# Swapping residues in a nanobody against a cupin barrel protein

Our target is a Cupin 2 conserved barrel domain-containing protein from Actinomycetes.

Target sequence: MDKKSLTAAARQQLKLAASATSGRSSQTLYGGHTHSLRQTLIALTAGQSLAEHETHGEATLQVLTGTLILICGTNEWKGSPGDLLVIPSARHSVKAIDDAVFLLTVAK

Starting nanobody, numbered sequentially along the chain: EVQLVESGGGLVQPGRSLTLSCAASGFISSFDSVGWYRQAPGKQRELVAAIFRRYINYADSVKGRFTISRDNAKNSIYLQMNSLRPEDTALYYCAAQKIDESDNYWGQGTQVTVSS

Predicted structure:
Amino acid sequence: MDKKSLTAAARQQLKLAASATSGRSSQTLYGGHTHSLRQTLIALTAGQSLAEHETHGEATLQVLTGTLILICGTNEWKGSPGDLLVIPSARHSVKAIDDAVFLLTVAK
Amino acid sequence: EVQLVESGGGLVQPGRSLTLSCAASGFISSFDSVGWYRQAPGKQRELVAAIFRRYINYADSVKGRFTISRDNAKNSIYLQMNSLRPEDTALYYCAAQKIDESDNYWGQGTQVTVSS
């Protein structure tokens, strides 16, 4: 039985992002090619973004810390800690307004 | 290839003002986000101010003192820095980003030193 503190993981992941040249870091917490579910913890330092291609399946974004914007075309959704954003199937991007960490969940 | 060139840095006394400029070689209007970052010696680079679509964000330490703007006609990004403090001393970088690309385009930086 595996257990992981998302609070502790988010803090650590943000330290890694702050040290990275890109200002981004990620860690897959659950998943793999034999699993239908994938959960990835992603950290972005303030002002950084992550562009994603179209999602192959259902996906959600849970904001753990900070403020971010989910962008799809001309549509924008602001996320704050505790928010759950449903990701559209189309191509999307995430922009960190301040230092932000979110949990991306994808079901294939 | 897009190039960003900062100018306007220098040595100033505390309480004074300084305007930083950033000239872009490509069209600044093609970027979704423009901003200023700074890095003090021994510290990590931090966001100072950014414009992203209708959102303008400032670091808490500079709110009320700094103003970011951009002028698409002059292909330039500005940072007006008022009431400067010694802790504002840093190398200031201009940055630009297209939201469908993950990486920023960076300038080389301009030094701002606030000292008596």

Every structure and outcome here reflects a computer prediction of the interface, and none comes from a laboratory measurement.

## Trial 1: Y55→N and E101→L

We begin with Y55→N in CDR2 and E101→L in CDR3, and the nanobody is predicted to bind far more weakly. In the starting design, Y55 rests against target I69 and hydrogen bonds to target E76, while E101 only grazes the surface. The variant cannot be placed reliably on the target. Losing the aromatic ring is a plausible cause, though we cannot separate the two swaps. The starting sequence remains our working design.

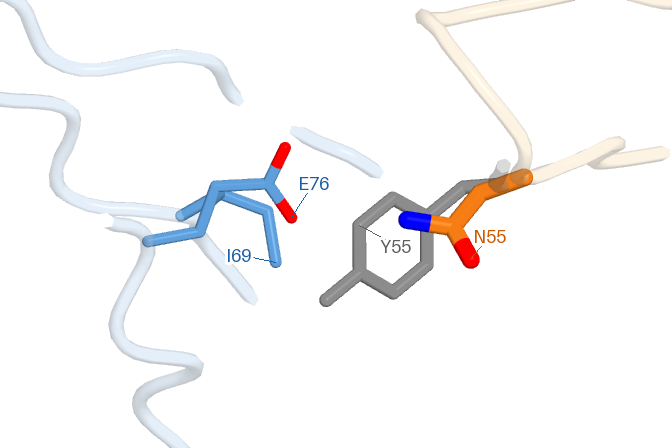
Y55→N overlaid on the earlier pose near target I69 and E76, with the old side chain gray, the new one orange and target residues blue. Throughout, dashed lines are the polar contacts of just the one model drawn; only those that persist from model to model count as bonds in the text.

## Trial 2: R53→T and D100→N

With R53→T and D100→N, predicted binding is much weaker. R53, in CDR2, forms a salt bridge with target E76, and the backbone of D100, in CDR3, hydrogen bonds to target R91. No dependable arrangement emerges after the swaps, but a short, neutral threonine could not keep that salt bridge.

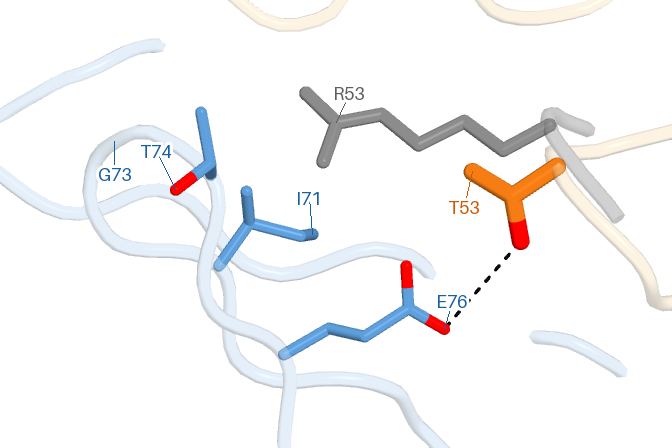
R53→T beside target I71, G73, T74 and E76.

## Trial 3: I99→Y and S102→R

Next come I99→Y and S102→R, both in CDR3, and this variant is predicted to bind far more weakly. I99 nestles against target I71, S93 and K95, while S102 hydrogen bonds with target R24 and A51. Both replacements are larger and may crowd the loop, although the new pose is too uncertain to tell us.

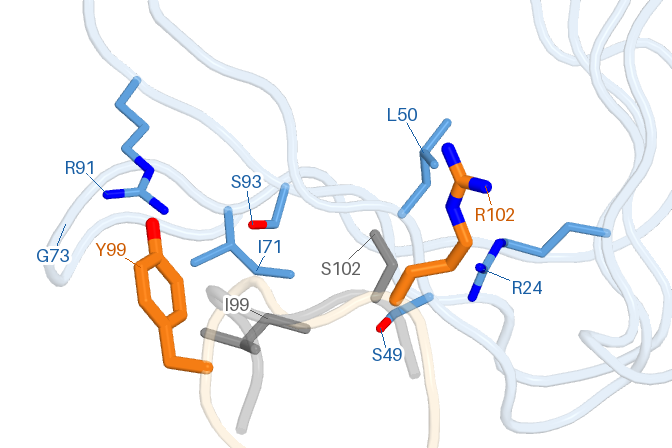
I99→Y and S102→R overlaid on the earlier pose, near target R24, I71 and S93.

## Trial 4: F52→L and I99→N

F52→L and I99→N give a nanobody that is predicted to bind far more tightly. In CDR2, phenylalanine 52 lies against target I69, I71 and K95, whereas leucine settles against target G47 and I97. At binder position 99, asparagine gives up the isoleucine's packing and only brushes target S93.

Now look at the neighbors. Binder D32 gains a salt bridge with target K95, and binder R53 reaches target I71. Binder Y55 loses its hydrogen bond to target E76 but meets target K78. Perhaps removing hydrophobic bulk around the target's K95 lets a charged partner approach. We carry both swaps into the working design.

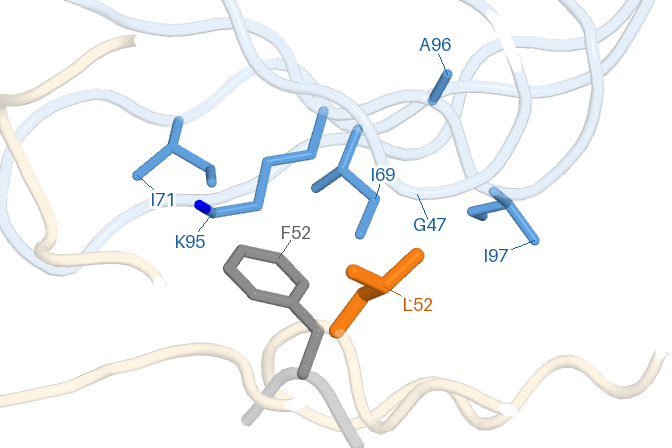
F52→L among target G47, I69, I71, K95 and I97.

## Trial 5: N99→S, D100→E and S102→V

Take N99→S, D100→E and S102→V together, and predicted binding becomes much weaker. E100 gains a salt bridge with target R91, and position 99 stays in marginal contact. V102 leans on target L50 and A51, without the serine's hydrogen bonds to target R24 and A51. Binder Q97 and N104 also lose hydrogen bonds, to target G47 and Q48 respectively. The new salt bridge apparently cannot make up for these losses.

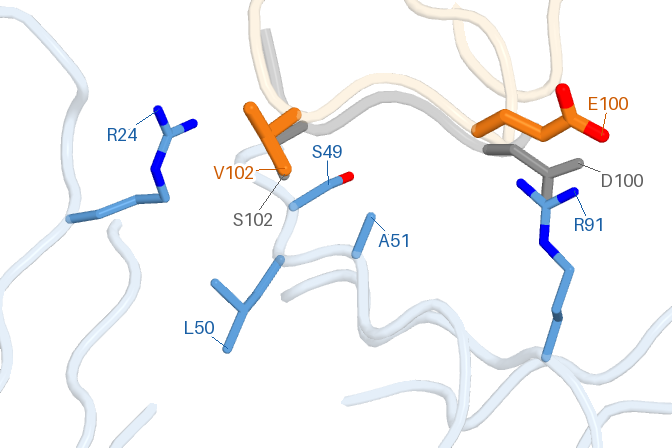
S102→V and D100→E with target R24, L50, A51 and R91.

## Trial 6: D100→S, S102→E and N104→F

The variant with D100→S, S102→E and N104→F is predicted to bind more weakly. S100 hardly meets the target, E102 adds a salt bridge with target R24, and F104 replaces a hydrogen bond to target Q48 with simple packing.

Elsewhere, binder N99 gains a backbone hydrogen bond with target E52. However, binder D32 loses its salt bridge to target K95, and binder Y37 and Q97 lose hydrogen bonds to target Q48 and G47. Those losses may outweigh the gains, and the working design stays as it is.

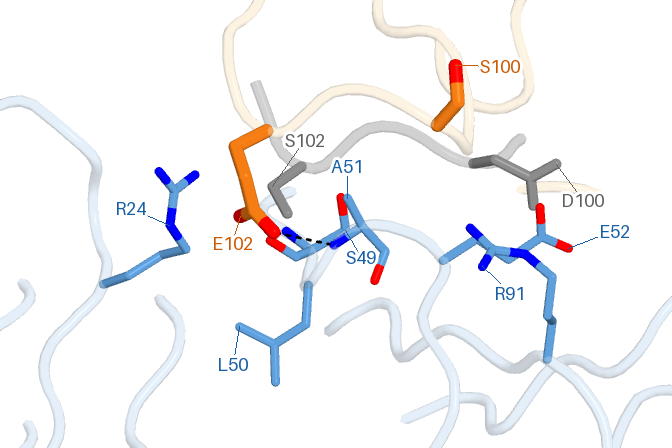
S102→E and D100→S near target R24, A51, E52 and R91.

## Trial 7: N57→T, E101→V and N104→F

After N57→T, E101→V and N104→F, the nanobody is predicted to bind more tightly. T57, in CDR2, does what the asparagine does, touching target I97 and hydrogen bonding to its backbone. V101 stays at the fringe, and F104 gives up the hydrogen bond to target Q48, so the swapped residues explain little themselves.

The benefit may be indirect. Binder N99 now hydrogen bonds to target E52 through both backbone and side chain, and binder D32 fits closer against target K95, although binder Q97 loses its bond to target G47. All three swaps join the working design.

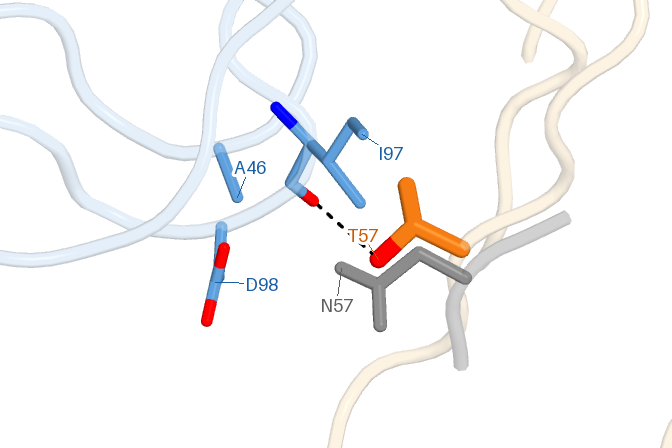
N57→T next to target A46, I97 and D98.

## Trial 8: I28→L, D100→S and F104→M

I28→L, D100→S and F104→M lead to tighter predicted binding. Position 28, in CDR1, has no lasting contact before or after. S100 just skims target A51, and M104, like the phenylalanine, skims target G47 and Q48. The new packing is elsewhere, between binder R54 and target E76 and between binder Q97 and target S49. The loops may be settling more snugly, but we cannot say which swap is responsible. We keep all three.

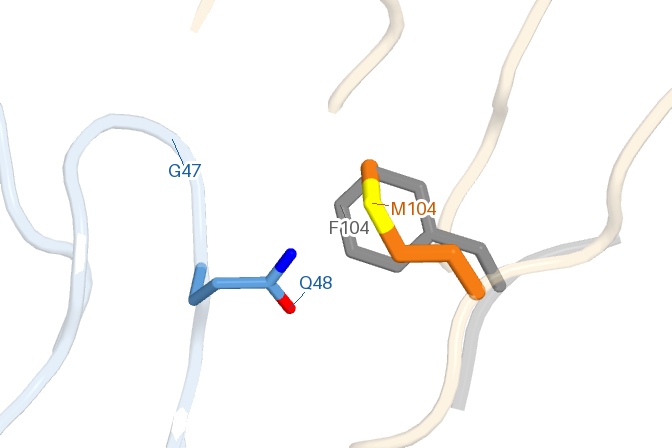
F104→M beside target G47 and Q48.

## Trial 9: V101→W and S102→E

Now we have V101→W and S102→E, a pair predicted to make the nanobody bind far more weakly. The tryptophan spreads across target A51, E52, R91, H92 and S93, while E102 loses the serine's hydrogen bond to target A51 and finds no stable partner.

The nanobody also shifts. Binder S100 picks up hydrogen bonds to target S49 and K95, but binder D32 and S33 lose their polar links to that lysine, and binder Q97 loses its bond to that serine. A broad new contact seems to come at the expense of the established network.

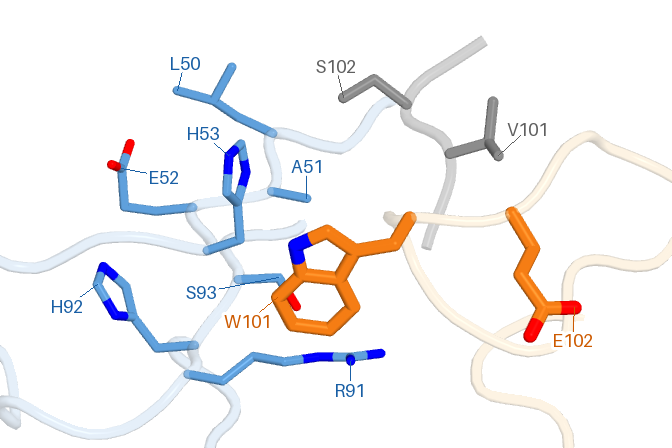
V101→W and S102→E with target A51, E52, R91, H92 and S93.

## Trial 10: L52→V, R53→K and Q97→N

With L52→V, R53→K and Q97→N, the design is predicted to bind much more weakly. V52 still touches target G47 and I97, and K53 keeps the salt bridge to target E76, though it lacks the arginine's hydrogen bond to target G73. Binder N97 bonds to target G47 and Q48 in place of S49 and K95. The pose moves, and binder T57 lets go of target I97. Each swap preserves the chemical class, which suggests that reach and shape matter here too.

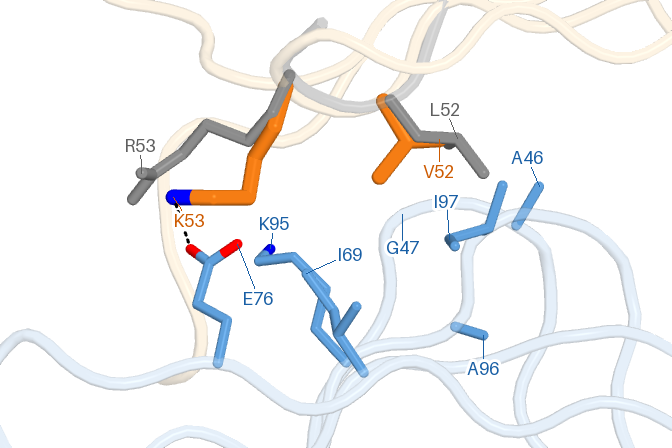
L52→V and R53→K near target G47, E76, K95 and I97, with the old binder overlaid on the new pose.

## Trial 11: Y55→F, N99→R and M104→T

Y55→F, N99→R and M104→T weaken predicted binding sharply, leaving no trustworthy pose. In the working design, Y55 lies against target I69, K78 and I97, N99 hydrogen bonds to target E52 and S93, and M104 is peripheral. A long arginine may fit poorly where asparagine bonds at short range, but the missing tyrosine hydroxyl could also matter.

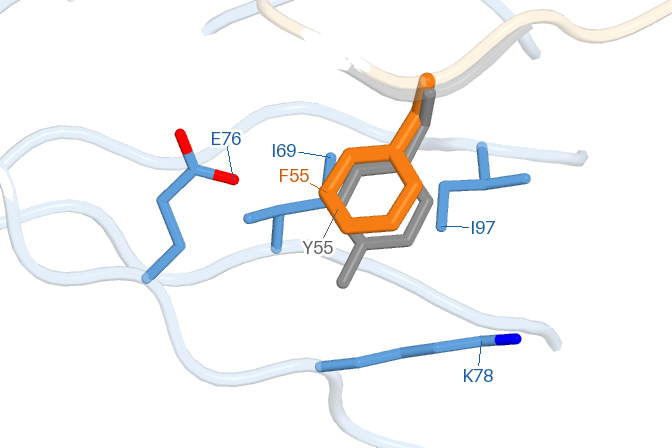
Y55→F overlaid on the earlier pose, with target I69, E76, K78 and I97.

## Trial 12: L52→F, T57→N and V101→E

L52→F, T57→N and V101→E restore three starting residues, and the result is predicted to bind far more weakly. Contacts at positions 57 and 101 change little. F52 returns to target I69, I71 and K95, while binder D32 loses its hold on that lysine and binder R53 leaves target I71. This undoes gains we saw in trial 4, so the ring may be competing with its neighbors for the same surface.

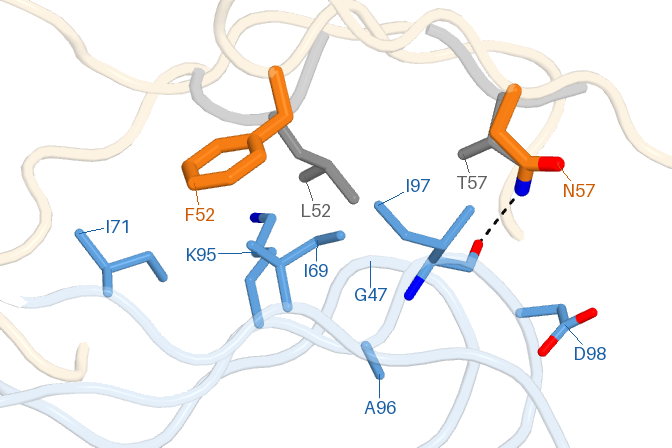
L52→F and T57→N among target I69, I71, K95 and I97.

## Trial 13: D32→W, R54→K and Y55→H

For D32→W, R54→K and Y55→H, the prediction is much weaker binding. Beforehand, D32 pairs with target K95, R54 pairs with target E76, and Y55 covers target I69, K78 and I97. We have no reliable structure afterward. Tryptophan cannot replace the aspartate's charge and histidine offers less hydrophobic surface than tyrosine, so either may contribute, as may the change from arginine to lysine.

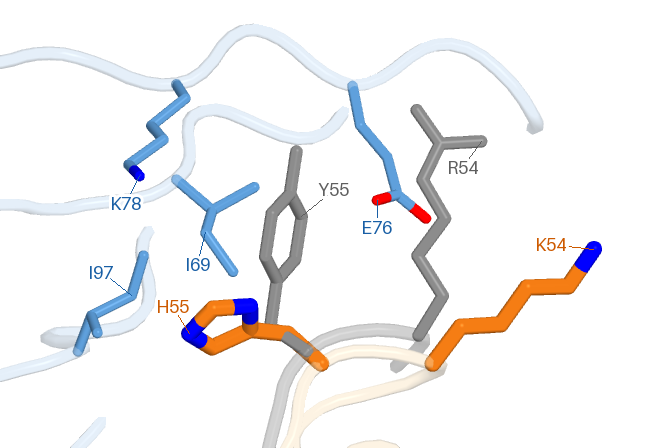
Y55→H and R54→K overlaid on the earlier pose, beside target I69, E76, K78 and I97.

## Trial 14: N99→V and S102→E

A nanobody carrying N99→V and S102→E is predicted to bind far more weakly. Valine keeps the backbone pairing with target E52, but its side chain cannot hydrogen bond to target E52 or S93. Binder Q97 also loses its bond to target K95 and its packing against target S49. E102 does form a salt bridge with target R24, yet as in trial 6, that seems too little to offset the lost polar contacts.

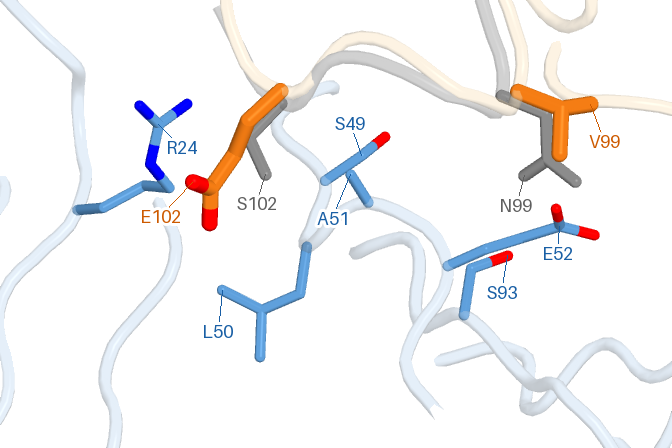
S102→E and N99→V with target R24, A51, E52 and S93.

## Trial 15: L52→F, Y55→R and S102→D

Combine L52→F, Y55→R and S102→D, and predicted binding falls steeply. The complex is too uncertain for us to read its contacts. The swaps bring back the ring at 52, put a positive charge where Y55 meets target I69 and K78, and remove the serine that bonds to the backbone of target A51. Any of these could be costly.

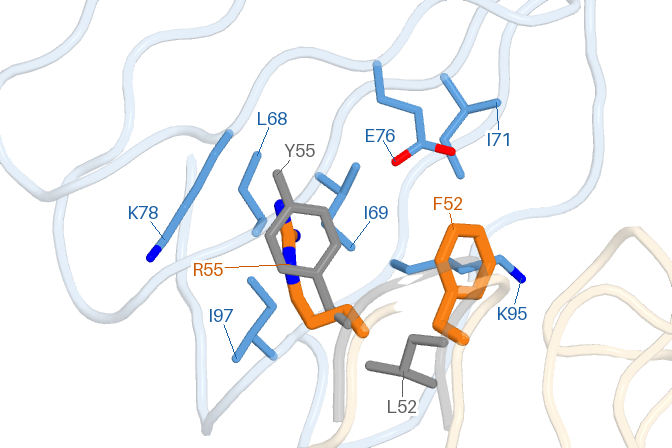
L52→F and Y55→R overlaid on the earlier pose, near target I69, I71, K78 and K95.

## Trial 16: L52→F, T57→N and N99→I

Here the swaps are L52→F, T57→N and N99→I, and the variant is predicted to bind much more weakly. N57 keeps the contacts with target I97. F52 and I99 both press against target I71 and K95, and position 99 no longer bonds to target E52. Binder Y55 regains its hydrogen bond to target E76, but once more binder D32 parts from target K95 and binder R53 from target I71. That fits our idea of crowding around the lysine.

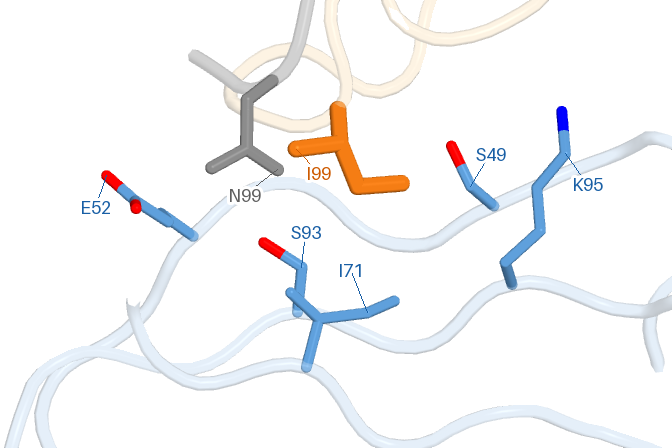
N99→I among target S49, E52, I71, S93 and K95.

## Trial 17: T57→M, S100→F and D103→Y

T57→M, S100→F and D103→Y bring far weaker predicted binding, with no clear placement on the target. T57 normally bonds to the backbone of target I97, S100 sits lightly by target A51, and D103 forms a salt bridge with target R24. All three side chains grow and a charge disappears, so crowding and the lost salt bridge are both reasonable suspects.

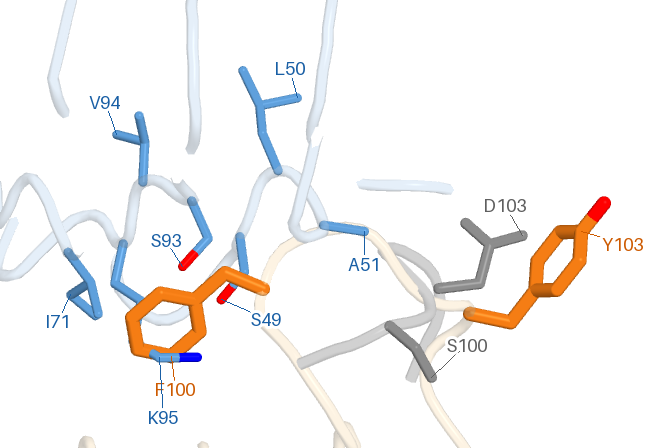
S100→F and D103→Y overlaid on the earlier pose, near target S49, A51, S93 and K95.

## Trial 18: D32→T and L52→F

With D32→T and L52→F, the nanobody is predicted to bind far more weakly, and its position is unresolved. Threonine removes the charge that pairs with target K95. Phenylalanine replaces the leucine resting on target G47 and I97, and in earlier models that ring leans on the same lysine. Both swaps may therefore disturb one site.

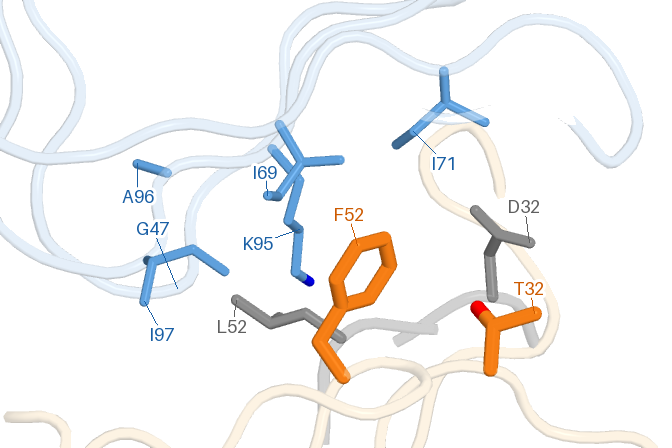
L52→F and D32→T with target G47, I71, K95 and I97.

## Trial 19: V101→W and D103→Y

V101→W and D103→Y yield a design predicted to bind much more weakly. Y103 loses the salt bridge to target R24 and finds nothing steady in return. W101 covers the same patch as in trial 9, and binder S100 gains contacts with target A51 and S93. Again, binder D32 and S33 lose their polar links to target K95, and binder Q97 its bond to target S49. The repeated pattern points toward the tryptophan, though it is never tested alone.

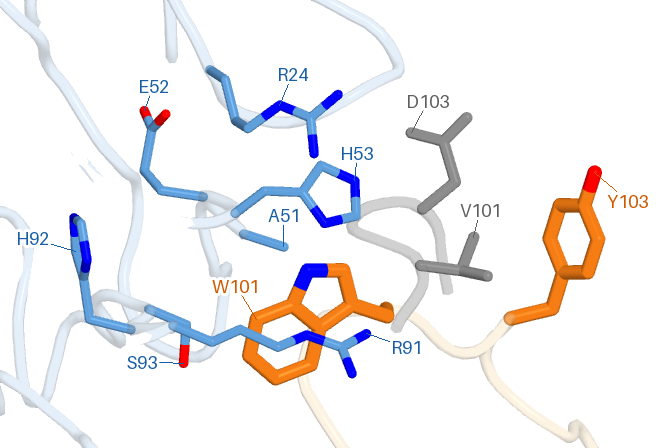
V101→W and D103→Y near target R24, A51, E52, R91 and S93.

## The design with I28→L, F52→L, N57→T, I99→N, D100→S, E101→V and N104→M

The best design overall is the working design from trial 8, which also carries the gains of trials 4 and 7. It is predicted to bind far more tightly than the starting nanobody, and its interface is modelled with confidence.

Final sequence: EVQLVESGGGLVQPGRSLTLSCAASGFLSSFDSVGWYRQAPGKQRELVAAILRRYITYADSVKGRFTISRDNAKNSIYLQMNSLRPEDTALYYCAAQKNSVSDMYWGQGTQVTVSS

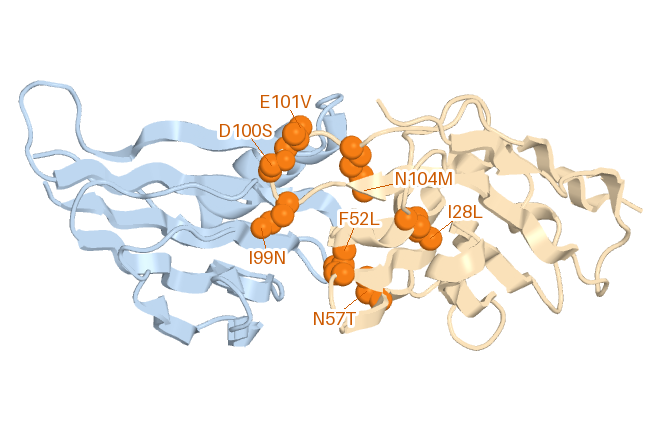
The whole final complex, with the target pale blue, the binder pale orange and side chains that differ from the start as orange spheres.

## What this target wants from a binder

Because the swaps always come in groups, what we conclude about single positions is inference. The predictions favor polar partners around target K95: aspartate at binder position 32, serine at 33 and glutamine at 97, which also reaches target S49. Beside them, they favor leucine at 52 and an asparagine at 99 that bonds to target E52 and S93.

In CDR2, they favor arginines at 53 and 54 facing target E76, tyrosine at 55 across target I69, K78 and I97, and a small hydrogen-bonding residue at 57 for the backbone of target I97. In CDR3, serine at 102 holds the backbone of target A51, and aspartate at 103 pairs with target R24. Binder framework residues Y37 and L47 meet target Q48 and A46, while binder positions 100, 101 and 104 sit at the edge and accept some change.

The predictions go against designs with phenylalanine at 52, tryptophan at 101, or replacements for binder Y55, S102 or D103. Above all, they favor keeping the network around target K95 intact over adding a salt bridge or a large ring elsewhere.